# Fitting an antibody to a charged surface on a Mucorales protein

How does an antibody grip a surface where lysines and glutamates crowd around small nonpolar patches? Burying either charge costs favorable contact with water, which the binder must repay. The target here is an NAD(P)-binding protein from Mucorales, possibly just one domain of it.

Target sequence: MTGQRLSGKVAIVTGAASGIGFETAVLFAKEGAKVVCADLNEEGTKRTVAKIAEIVGKEGTSVPFKVDVSKEAEVKALVDKAVDTFGKGYRKETRAGKH

Starting antibody variable domains: VH: EVQLVESGGGLIQPGGSLRLSCVVSGFKIDYYAFSWIRQAPGKGLEWVSVIRILGRTSYADSVKGRFTISRDSSQNTLYLQMNSLRAEDTAVYYCARIRASTAAWGQGTLVTVSS VL: DIQMTQSPSPLSASVGDRVTITCQASQDISNNLNWYQQKPGKAPKLLIHDINRLSAGVPSRFSGSGSGTDFTFTISSLQPEDIATYYCQQLNLFRTTFGGGTKVEIK

The two are predicted to dock like this:
Amino acid sequence: MTGQRLSGKVAIVTGAASGIGFETAVLFAKEGAKVVCADLNEEGTKRTVAKIAEIVGKEGTSVPFKVDVSKEAEVKALVDKAVDTFGKGYRKETRAGKH
Amino acid sequence: EVQLVESGGGLIQPGGSLRLSCVVSGFKIDYYAFSWIRQAPGKGLEWVSVIRILGRTSYADSVKGRFTISRDSSQNTLYLQMNSLRAEDTAVYYCARIRASTAAWGQGTLVTVSS
Amino acid sequence: DIQMTQSPSPLSASVGDRVTITCQASQDISNNLNWYQQKPGKAPKLLIHDINRLSAGVPSRFSGSGSGTDFTFTISSLQPEDIATYYCQQLNLFRTTFGGGTKVEIK
Repeated sequence: MTGQRLSGKVAIVTGAASGIGFETAVLFAKEGAKVVCADLNEEGTKRTVAKIAEIVGKEGTSVPFKVDVSKEAEVKALVDKAVDTFGKGYRKETRAGKH
Repeated sequence: EVQLVESGGGLIQPGGSLRLSCVVSGFKIDYYAFSWIRQAPGKGLEWVSVIRILGRTSYADSVKGRFTISRDSSQNTLYLQMNSLRAEDTAVYYCARIRASTAAWGQGTLVTVSS
Repeated sequence: DIQMTQSPSPLSASVGDRVTITCQASQDISNNLNWYQQKPGKAPKLLIHDINRLSAGVPSRFSGSGSGTDFTFTISSLQPEDIATYYCQQLNLFRTTFGGGTKVEIK
């Protein structure tokens, strides 16, 4: 994959610890996005972040975040985290996987 | 509010040992990879070691076998154990959080290895 | 290991000049190239990541370009507060390396 379609973008992926969320997070990272890997399963998000690092060949392009998406305050904190972590280049929001 | 504060530097004789600490506030240390980076007086930046998010480590050849990077997530603290110190290890040691779009560095702690 | 060769070092320029610093990697490093600014007595500050992406709060007079092994850092109009040493850095999972640094001084 060329890894260019999402260069300069920040993505938030919920359900990122497994399933479609995991695959989405990996795909976005391959396309050049910085990714917040969000899930209720905190340890699973760390594994997704580690896998992304292996795939993109460097650390720091994604970060884990524990979130219960049924709680509005935690979802707001997740959005704030994306901005704090990767800066004001945040333009895109995506995706639910199942939590 | 994000801070990294190094400590543990000082004057030590060759062959001695020191443990550096980097206390982190404002975020969880097990969410990021961290590096130690050093700078000898009047010289450039030299990478020393990294600890990755799941705990795997790597070292520069010049310190391999002598230095050990570790962390304690309950205290939110990163460590560098330095053994068999040599004069050429004299430097300011920085801890740094690795992020692609921003970086957080401490202000450094000076290690002087001299007789 | 990947070596990063940085030039010039040092560099003197006048306020308002365009300043160009180059960095050459010993092998293809893709887009894994950052630029740092360091002022005396201070920790390095990340200015540019991924070759050409400005970090938050970094003035637009700073820019980066290049690909593969050859990279360029530019200050379009040098300001007095830009007196510093600049470093390129390559990153991978296992190691990182810095260029030797370029000290920028005002004439």

All structures and outcomes are computed, and none is confirmed by experiment. Numbering runs sequentially along each chain. Binder residues are marked heavy or light, and the rest are the target's. Each mutant is built on and compared with the baseline, the best design so far.

## 1. Heavy Tyr31 to Asp, heavy Arg52 to Tyr, light Leu93 to Val

Heavy Tyr31 hydrogen-bonds to Glu42 and lies against Lys46 and Pro64, heavy Arg52 pairs with Glu54 and Glu59, and light Leu93 makes a backbone hydrogen bond with Gly57. Is replacing all three neutral for binding?

No, it is predicted to be very detrimental, and no reliable pose emerges. Removing a positive charge and adding a negative one probably suits these glutamates poorly.

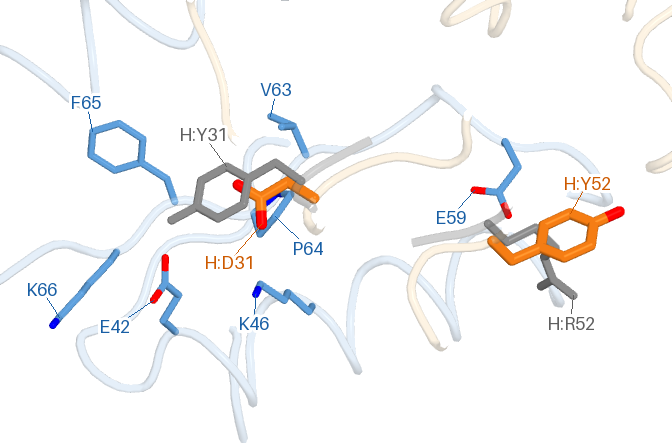
Heavy Arg52 to Tyr and Tyr31 to Asp, overlaid on the baseline pose near Glu42 and Glu59, with old side chains gray, new ones orange and target residues blue. Here and below, any dashes link polar atoms that lie close in one sampled model; only those that persist from model to model count as bonds in the text.

## 2. Heavy Ile53 to Val, light Arg53 to Lys

Heavy Ile53 nestles among Lys46, Val49, Ala50 and Pro64, while light Arg53 touches Gly8. What happens to binding with these mutations?

Predicted binding decreases. Valine reaches only Lys46, and lysine finds no lasting partner. One carbon fewer may leave the nonpolar patch underfilled.

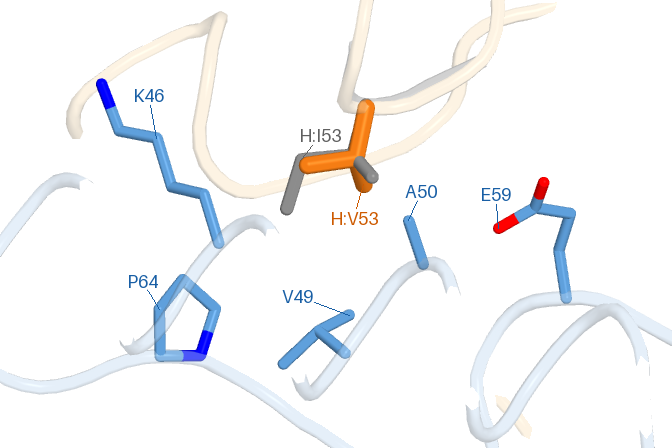
Heavy Ile53 to Val beside Lys46, Val49, Ala50 and Pro64.

## 3. Heavy Ile53 to Tyr, heavy Ile98 to Asn

Heavy Ile53 covers that same patch, and heavy Ile98 rests against Glu59. Does this pair weaken the binder?

Yes, it is predicted to be far weaker, with no dependable pose. Tyrosine may be too bulky, though asparagine could also be responsible.

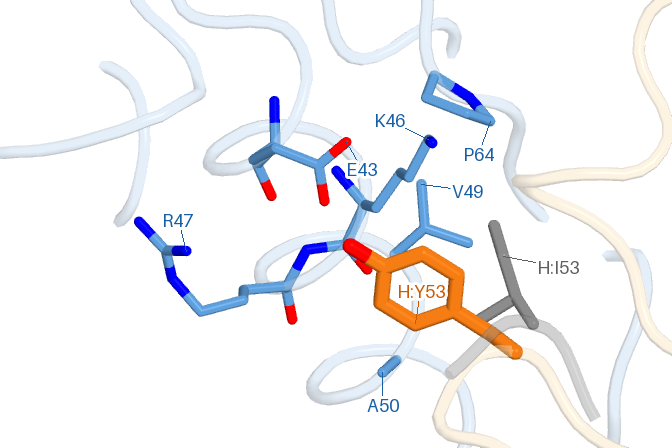
Heavy Ile53 to Tyr, overlaid on the baseline pose near Lys46, Val49 and Pro64.

## 4. Heavy Tyr31 to Ser, light Leu91 to Asn

Heavy Tyr31 contacts Glu42, Lys46 and Pro64, whereas light Leu91 only grazes Gly57 and Lys58. Are these mutations neutral?

No, they are predicted to help, and both enter the baseline. Serine keeps only Pro64, and asparagine remains peripheral. Heavy Arg99 loses its bond to the Thr85 backbone and nears the like-charged Lys81. These contacts do not explain the gain.

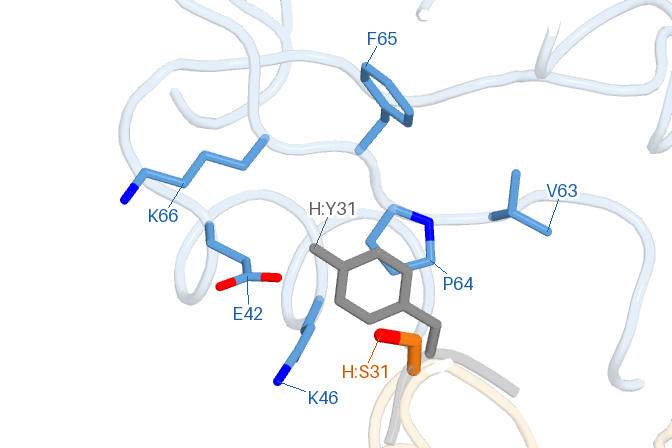
Heavy Tyr31 to Ser beside Glu42, Lys46 and Pro64.

## 5. Heavy Leu54 to Lys, light Arg53 to Lys

Heavy Leu54 lies along Lys46, Arg47 and Ala50 on a helix, and light Arg53 now hydrogen-bonds to Ser7. How does binding respond to two lysines?

Predicted binding falls sharply, and the pose becomes uncertain. Repulsion between heavy Lys54 and its basic neighbors is a plausible cause.

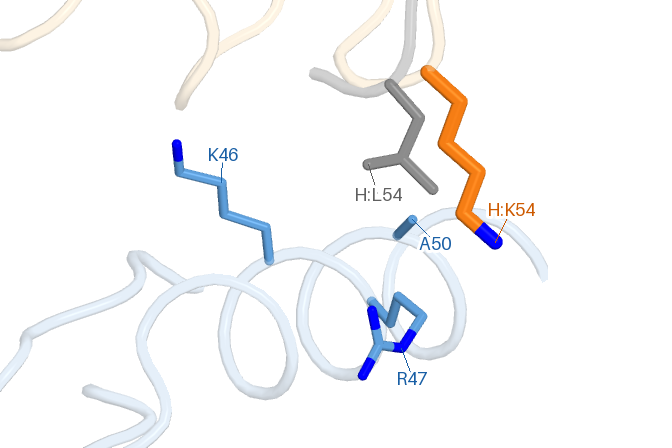
Heavy Leu54 to Lys, overlaid on the baseline pose near Lys46, Arg47 and Ala50.

## 6. Light Asp50 to Asn, light Leu93 to Pro

Light Asp50 forms salt bridges with Lys34 and Lys58, and light Leu93 bonds to Gly57 backbone to backbone. Is this mutant a weaker binder?

Yes, much weaker in the prediction, which settles on no clear pose. Asparagine lacks the charge and proline lacks a backbone NH, so either could contribute.

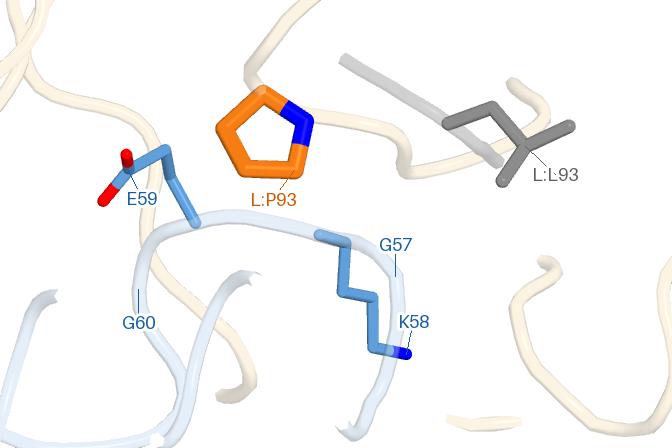
Light Leu93 to Pro, overlaid on the baseline pose near Gly57 and Lys58.

## 7. Heavy Arg52 to Met, heavy Arg99 to Lys

Heavy Arg52 bridges Glu54 and Glu59, while heavy Arg99 hydrogen-bonds to Thr85 near Lys81. Is changing both neutral?

No, the predicted loss is large. Methionine merely touches Glu54, lysine lies against Glu59, and heavy Arg56 loses its own salt bridge to Glu54. The acidic pair likely needs its arginine partners.

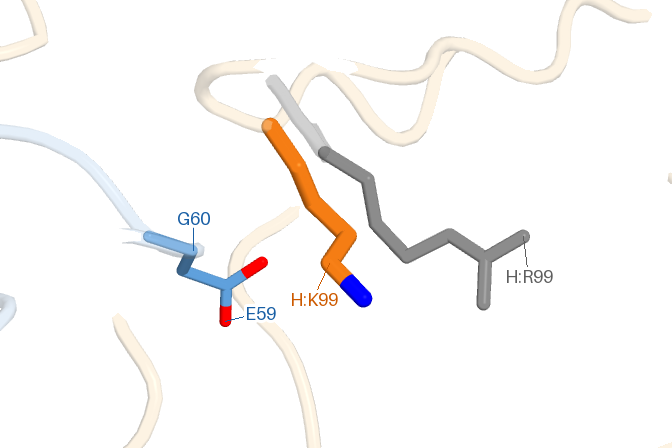
Heavy Arg99 to Lys near Glu59 and Gly60, with the baseline laid onto the mutant's pose.

## 8. Heavy Ser31 to Tyr, heavy Ser101 to Gly

Heavy Ser31 touches Pro64, and heavy Ser101 touches Phe86. What do these mutations do to binding?

Predicted binding increases, and both are kept. Tyrosine recovers Glu42 and Lys46, which may account for the gain, while glycine hardly reaches Phe86. Heavy Arg99 regains the Thr85 backbone, although heavy Tyr32 lets go of Lys81.

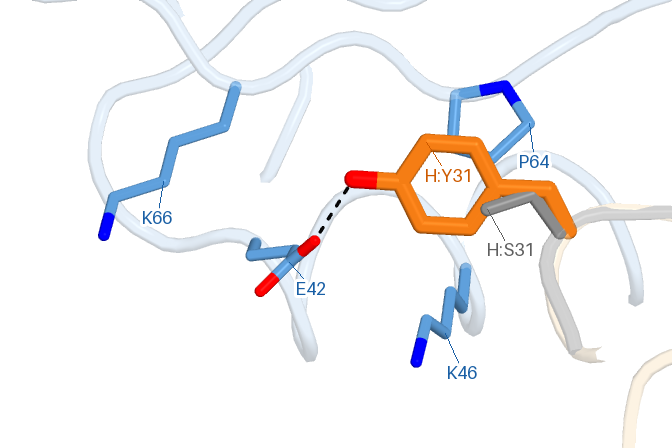
Heavy Ser31 to Tyr beside Glu42, Lys46 and Pro64.

## 9. Heavy Ile53 to Val, light Leu93 to Tyr

Heavy Ile53 fills the patch around Val49, and light Leu93 holds the Gly57 backbone. Does this combination weaken binding?

Yes, predicted binding is far weaker. Tyrosine preserves the backbone bond and leans on Gly57, but valine again retains only Lys46, making it the likelier culprit.

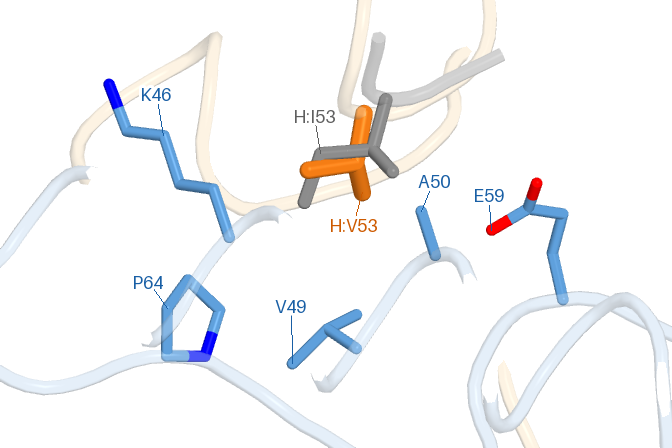
Heavy Ile53 to Val near Val49, Ala50 and Pro64.

## 10. Heavy Ile53 to Val, heavy Gly101 to Asn

Heavy Ile53 spans Lys46 to Pro64, and heavy Gly101 just brushes Phe86. Is this pairing neutral?

No, it is predicted to be detrimental. Asparagine hydrogen-bonds to the backbones of Thr85 and Phe86, yet this apparently cannot offset valine's retreat from Val49, Ala50 and Pro64.

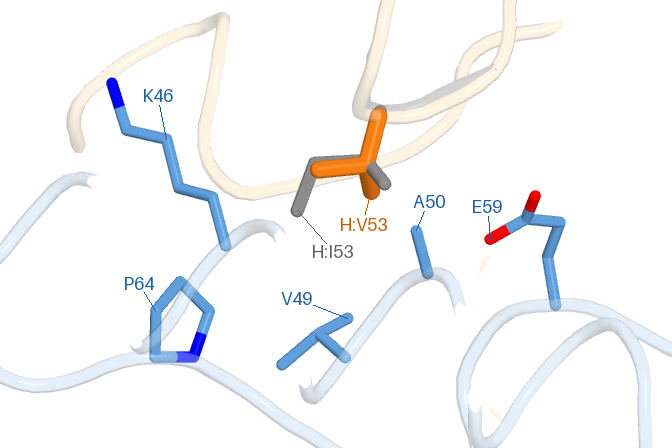
Heavy Ile53 to Val with Lys46, Val49 and Pro64.

## 11. Light Leu93 to Tyr, light Phe94 to Tyr

Light Leu93 bonds to Gly57, and light Phe94 covers Ala53, Gly57, Lys58 and Glu59. What happens with tyrosine at both?

Predicted binding decreases. The pose shifts, and light Tyr93 gains Ala53 and Glu54, but light Tyr94 loses steady contact and heavy Arg52 parts from Glu54. The hydroxyl added at light 94 may not fit.

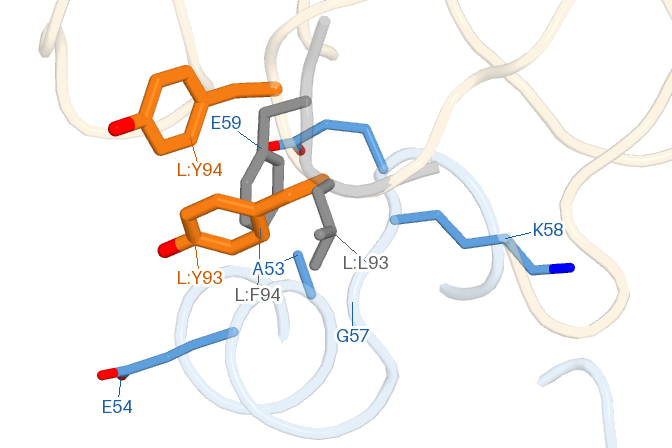
Light Leu93 to Tyr and Phe94 to Tyr near Ala53, Glu54 and Gly57.

## 12. Heavy Arg99 to Leu, heavy Gly101 to Asn, light Leu93 to Tyr

Heavy Arg99 bonds to the Thr85 backbone and touches Phe86, heavy Gly101 skims Phe86, and light Leu93 holds Gly57. Is the triple mutant weaker?

No, it is predicted to be stronger, and all three join the baseline. Leucine fits against Gly60, Thr85 and Phe86, asparagine bonds to the Phe86 backbone, and tyrosine keeps the Gly57 bond. An uncharged side chain may suit this spot near Lys81, but no mutation can be credited alone.

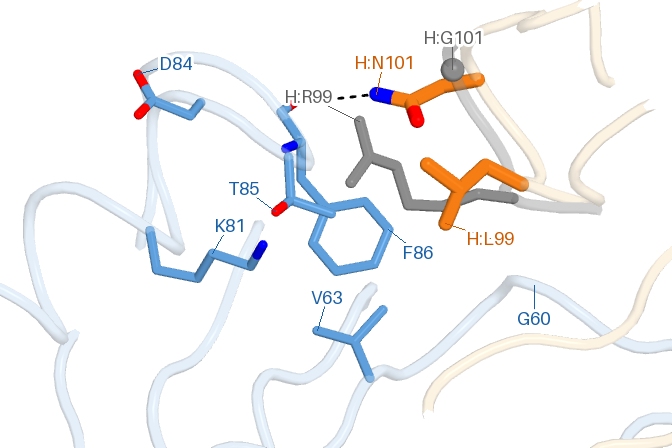
Heavy Arg99 to Leu and Gly101 to Asn near Gly60, Thr85 and Phe86.

## 13. Heavy Tyr31 to Leu, heavy Tyr32 to Arg, light Tyr93 to Trp

Heavy Tyr31 hydrogen-bonds to Glu42, heavy Tyr32 contacts Val63 and Lys81, and light Tyr93 holds Gly57. Is replacing these tyrosines neutral?

No, it is predicted to be very harmful. The pose moves, and tryptophan picks up Ile55 and Val56, but leucine and arginine scarcely engage and heavy Asp30 loses Lys46. The two heavy-chain rings probably help seat their loop.

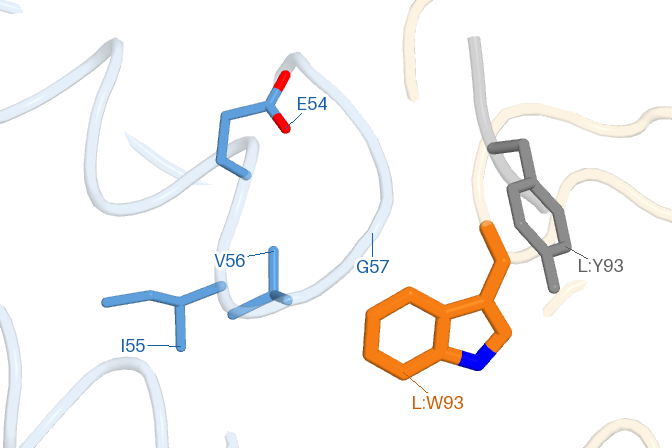
Light Tyr93 to Trp beside Ile55, Val56 and Gly57.

## 14. Heavy Asn101 to Glu, light Asp50 to Asn, light Arg53 to Gly

Heavy Asn101 bonds to Phe86, light Asp50 to Lys34 and Lys58, and light Arg53 to Ser7. How does binding change?

Predicted binding drops. Glutamate takes over Lys34, but light Asn50 only grazes Lys58, glycine makes no stable contact, and heavy Leu99 leaves Thr85 and Phe86. One new salt bridge seems insufficient compensation.

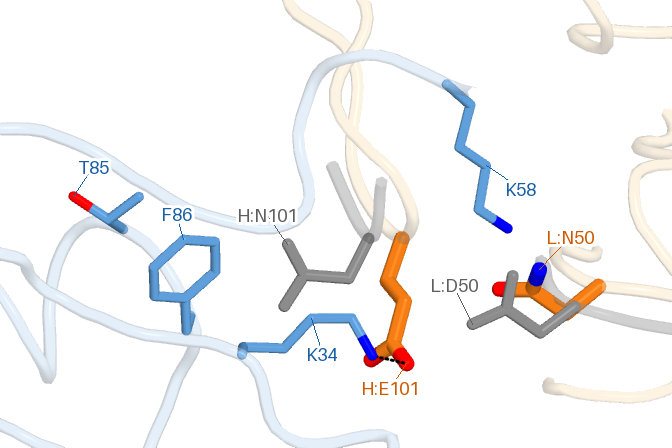
Heavy Asn101 to Glu and light Asp50 to Asn near Lys34, Lys58 and Phe86.

## 15. Light Ser30 to Arg, light Thr96 to Ser

Neither original residue touches the target consistently. Does changing them weaken the binder?

No, predicted binding is about the same, so the baseline stands. Arginine reaches the Val56 backbone, while serine stays unengaged. A hydrogen bond at the rim may be worth little more than the water it replaces.

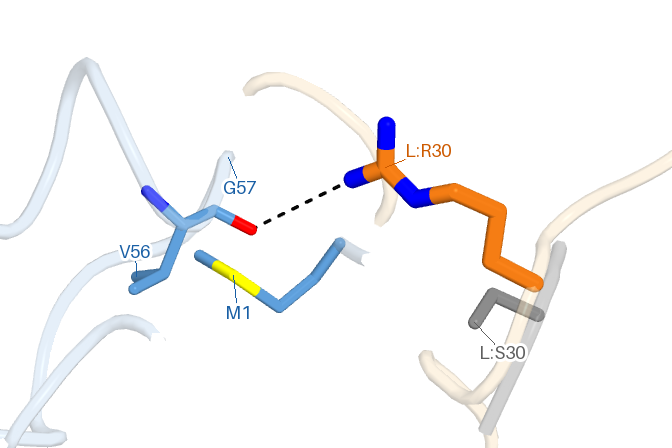
Light Ser30 to Arg near Val56 and Gly57.

## 16. Heavy Tyr32 to Phe, light Asn32 to Phe

Heavy Tyr32 rests on Val63 and hydrogen-bonds to Lys81, while light Asn32 hydrogen-bonds to Lys58. Are two phenylalanines neutral?

No, they are predicted to be detrimental. The heavy-chain ring touches Val63 and Thr85, and the light-chain ring touches Gly57 and Lys58. Neither can hydrogen-bond to a lysine, which likely explains the loss.

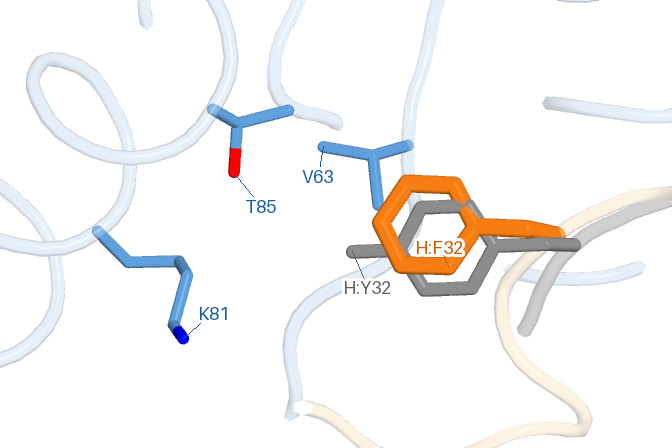
Heavy Tyr32 to Phe beside Val63, Lys81 and Thr85.

## What does this target want?

The best design is mutant 12, with a confidently modelled interface and predicted binding far above the start. Its net mutations are heavy Arg99 to Leu, heavy Ser101 to Asn, light Leu91 to Asn and light Leu93 to Tyr.

Final sequence: VH: EVQLVESGGGLIQPGGSLRLSCVVSGFKIDYYAFSWIRQAPGKGLEWVSVIRILGRTSYADSVKGRFTISRDSSQNTLYLQMNSLRAEDTAVYYCARILANTAAWGQGTLVTVSS VL: DIQMTQSPSPLSASVGDRVTITCQASQDISNNLNWYQQKPGKAPKLLIHDINRLSAGVPSRFSGSGSGTDFTFTISSLQPEDIATYYCQQNNYFRTTFGGGTKVEIK

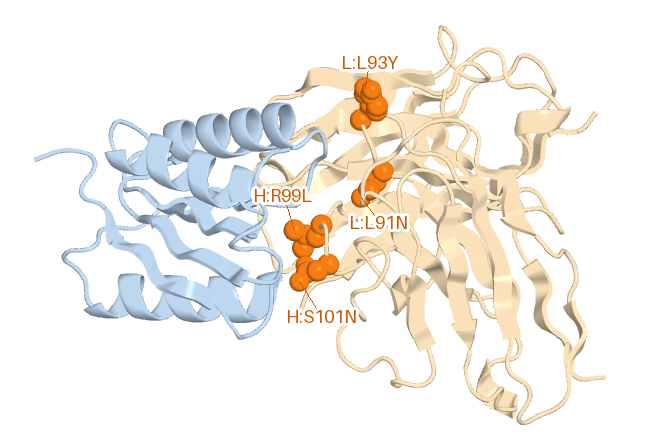
The final complex, with the target pale blue, the binder pale orange and side chains that differ from the start as orange spheres.

Because mutations always come in groups, individual preferences are inferences. The predictions favor matched charges: heavy Arg52 and Arg56 at the Glu54 and Glu59 patch, light Asp50 between Lys34 and Lys58, and heavy Lys28 and Asp30 facing Glu42 and Lys46. They favor hydrogen-bonding side chains at heavy Tyr31, Tyr32 and Asn101 and at light Asn32, along with a backbone bond from light 93 to Gly57.

Well-fitted nonpolar side chains complete the interface: heavy Ile53 and Leu54 along the helix, heavy Leu99 against Thr85 and Phe86, and light Phe94 over Ala53 and the neighboring loop. The predictions disfavor shrinking or enlarging heavy Ile53, putting lysine beside Lys46 and Arg47, neutralizing heavy Arg52 or light Asp50, and trading hydrogen bonds to lysines for bare rings.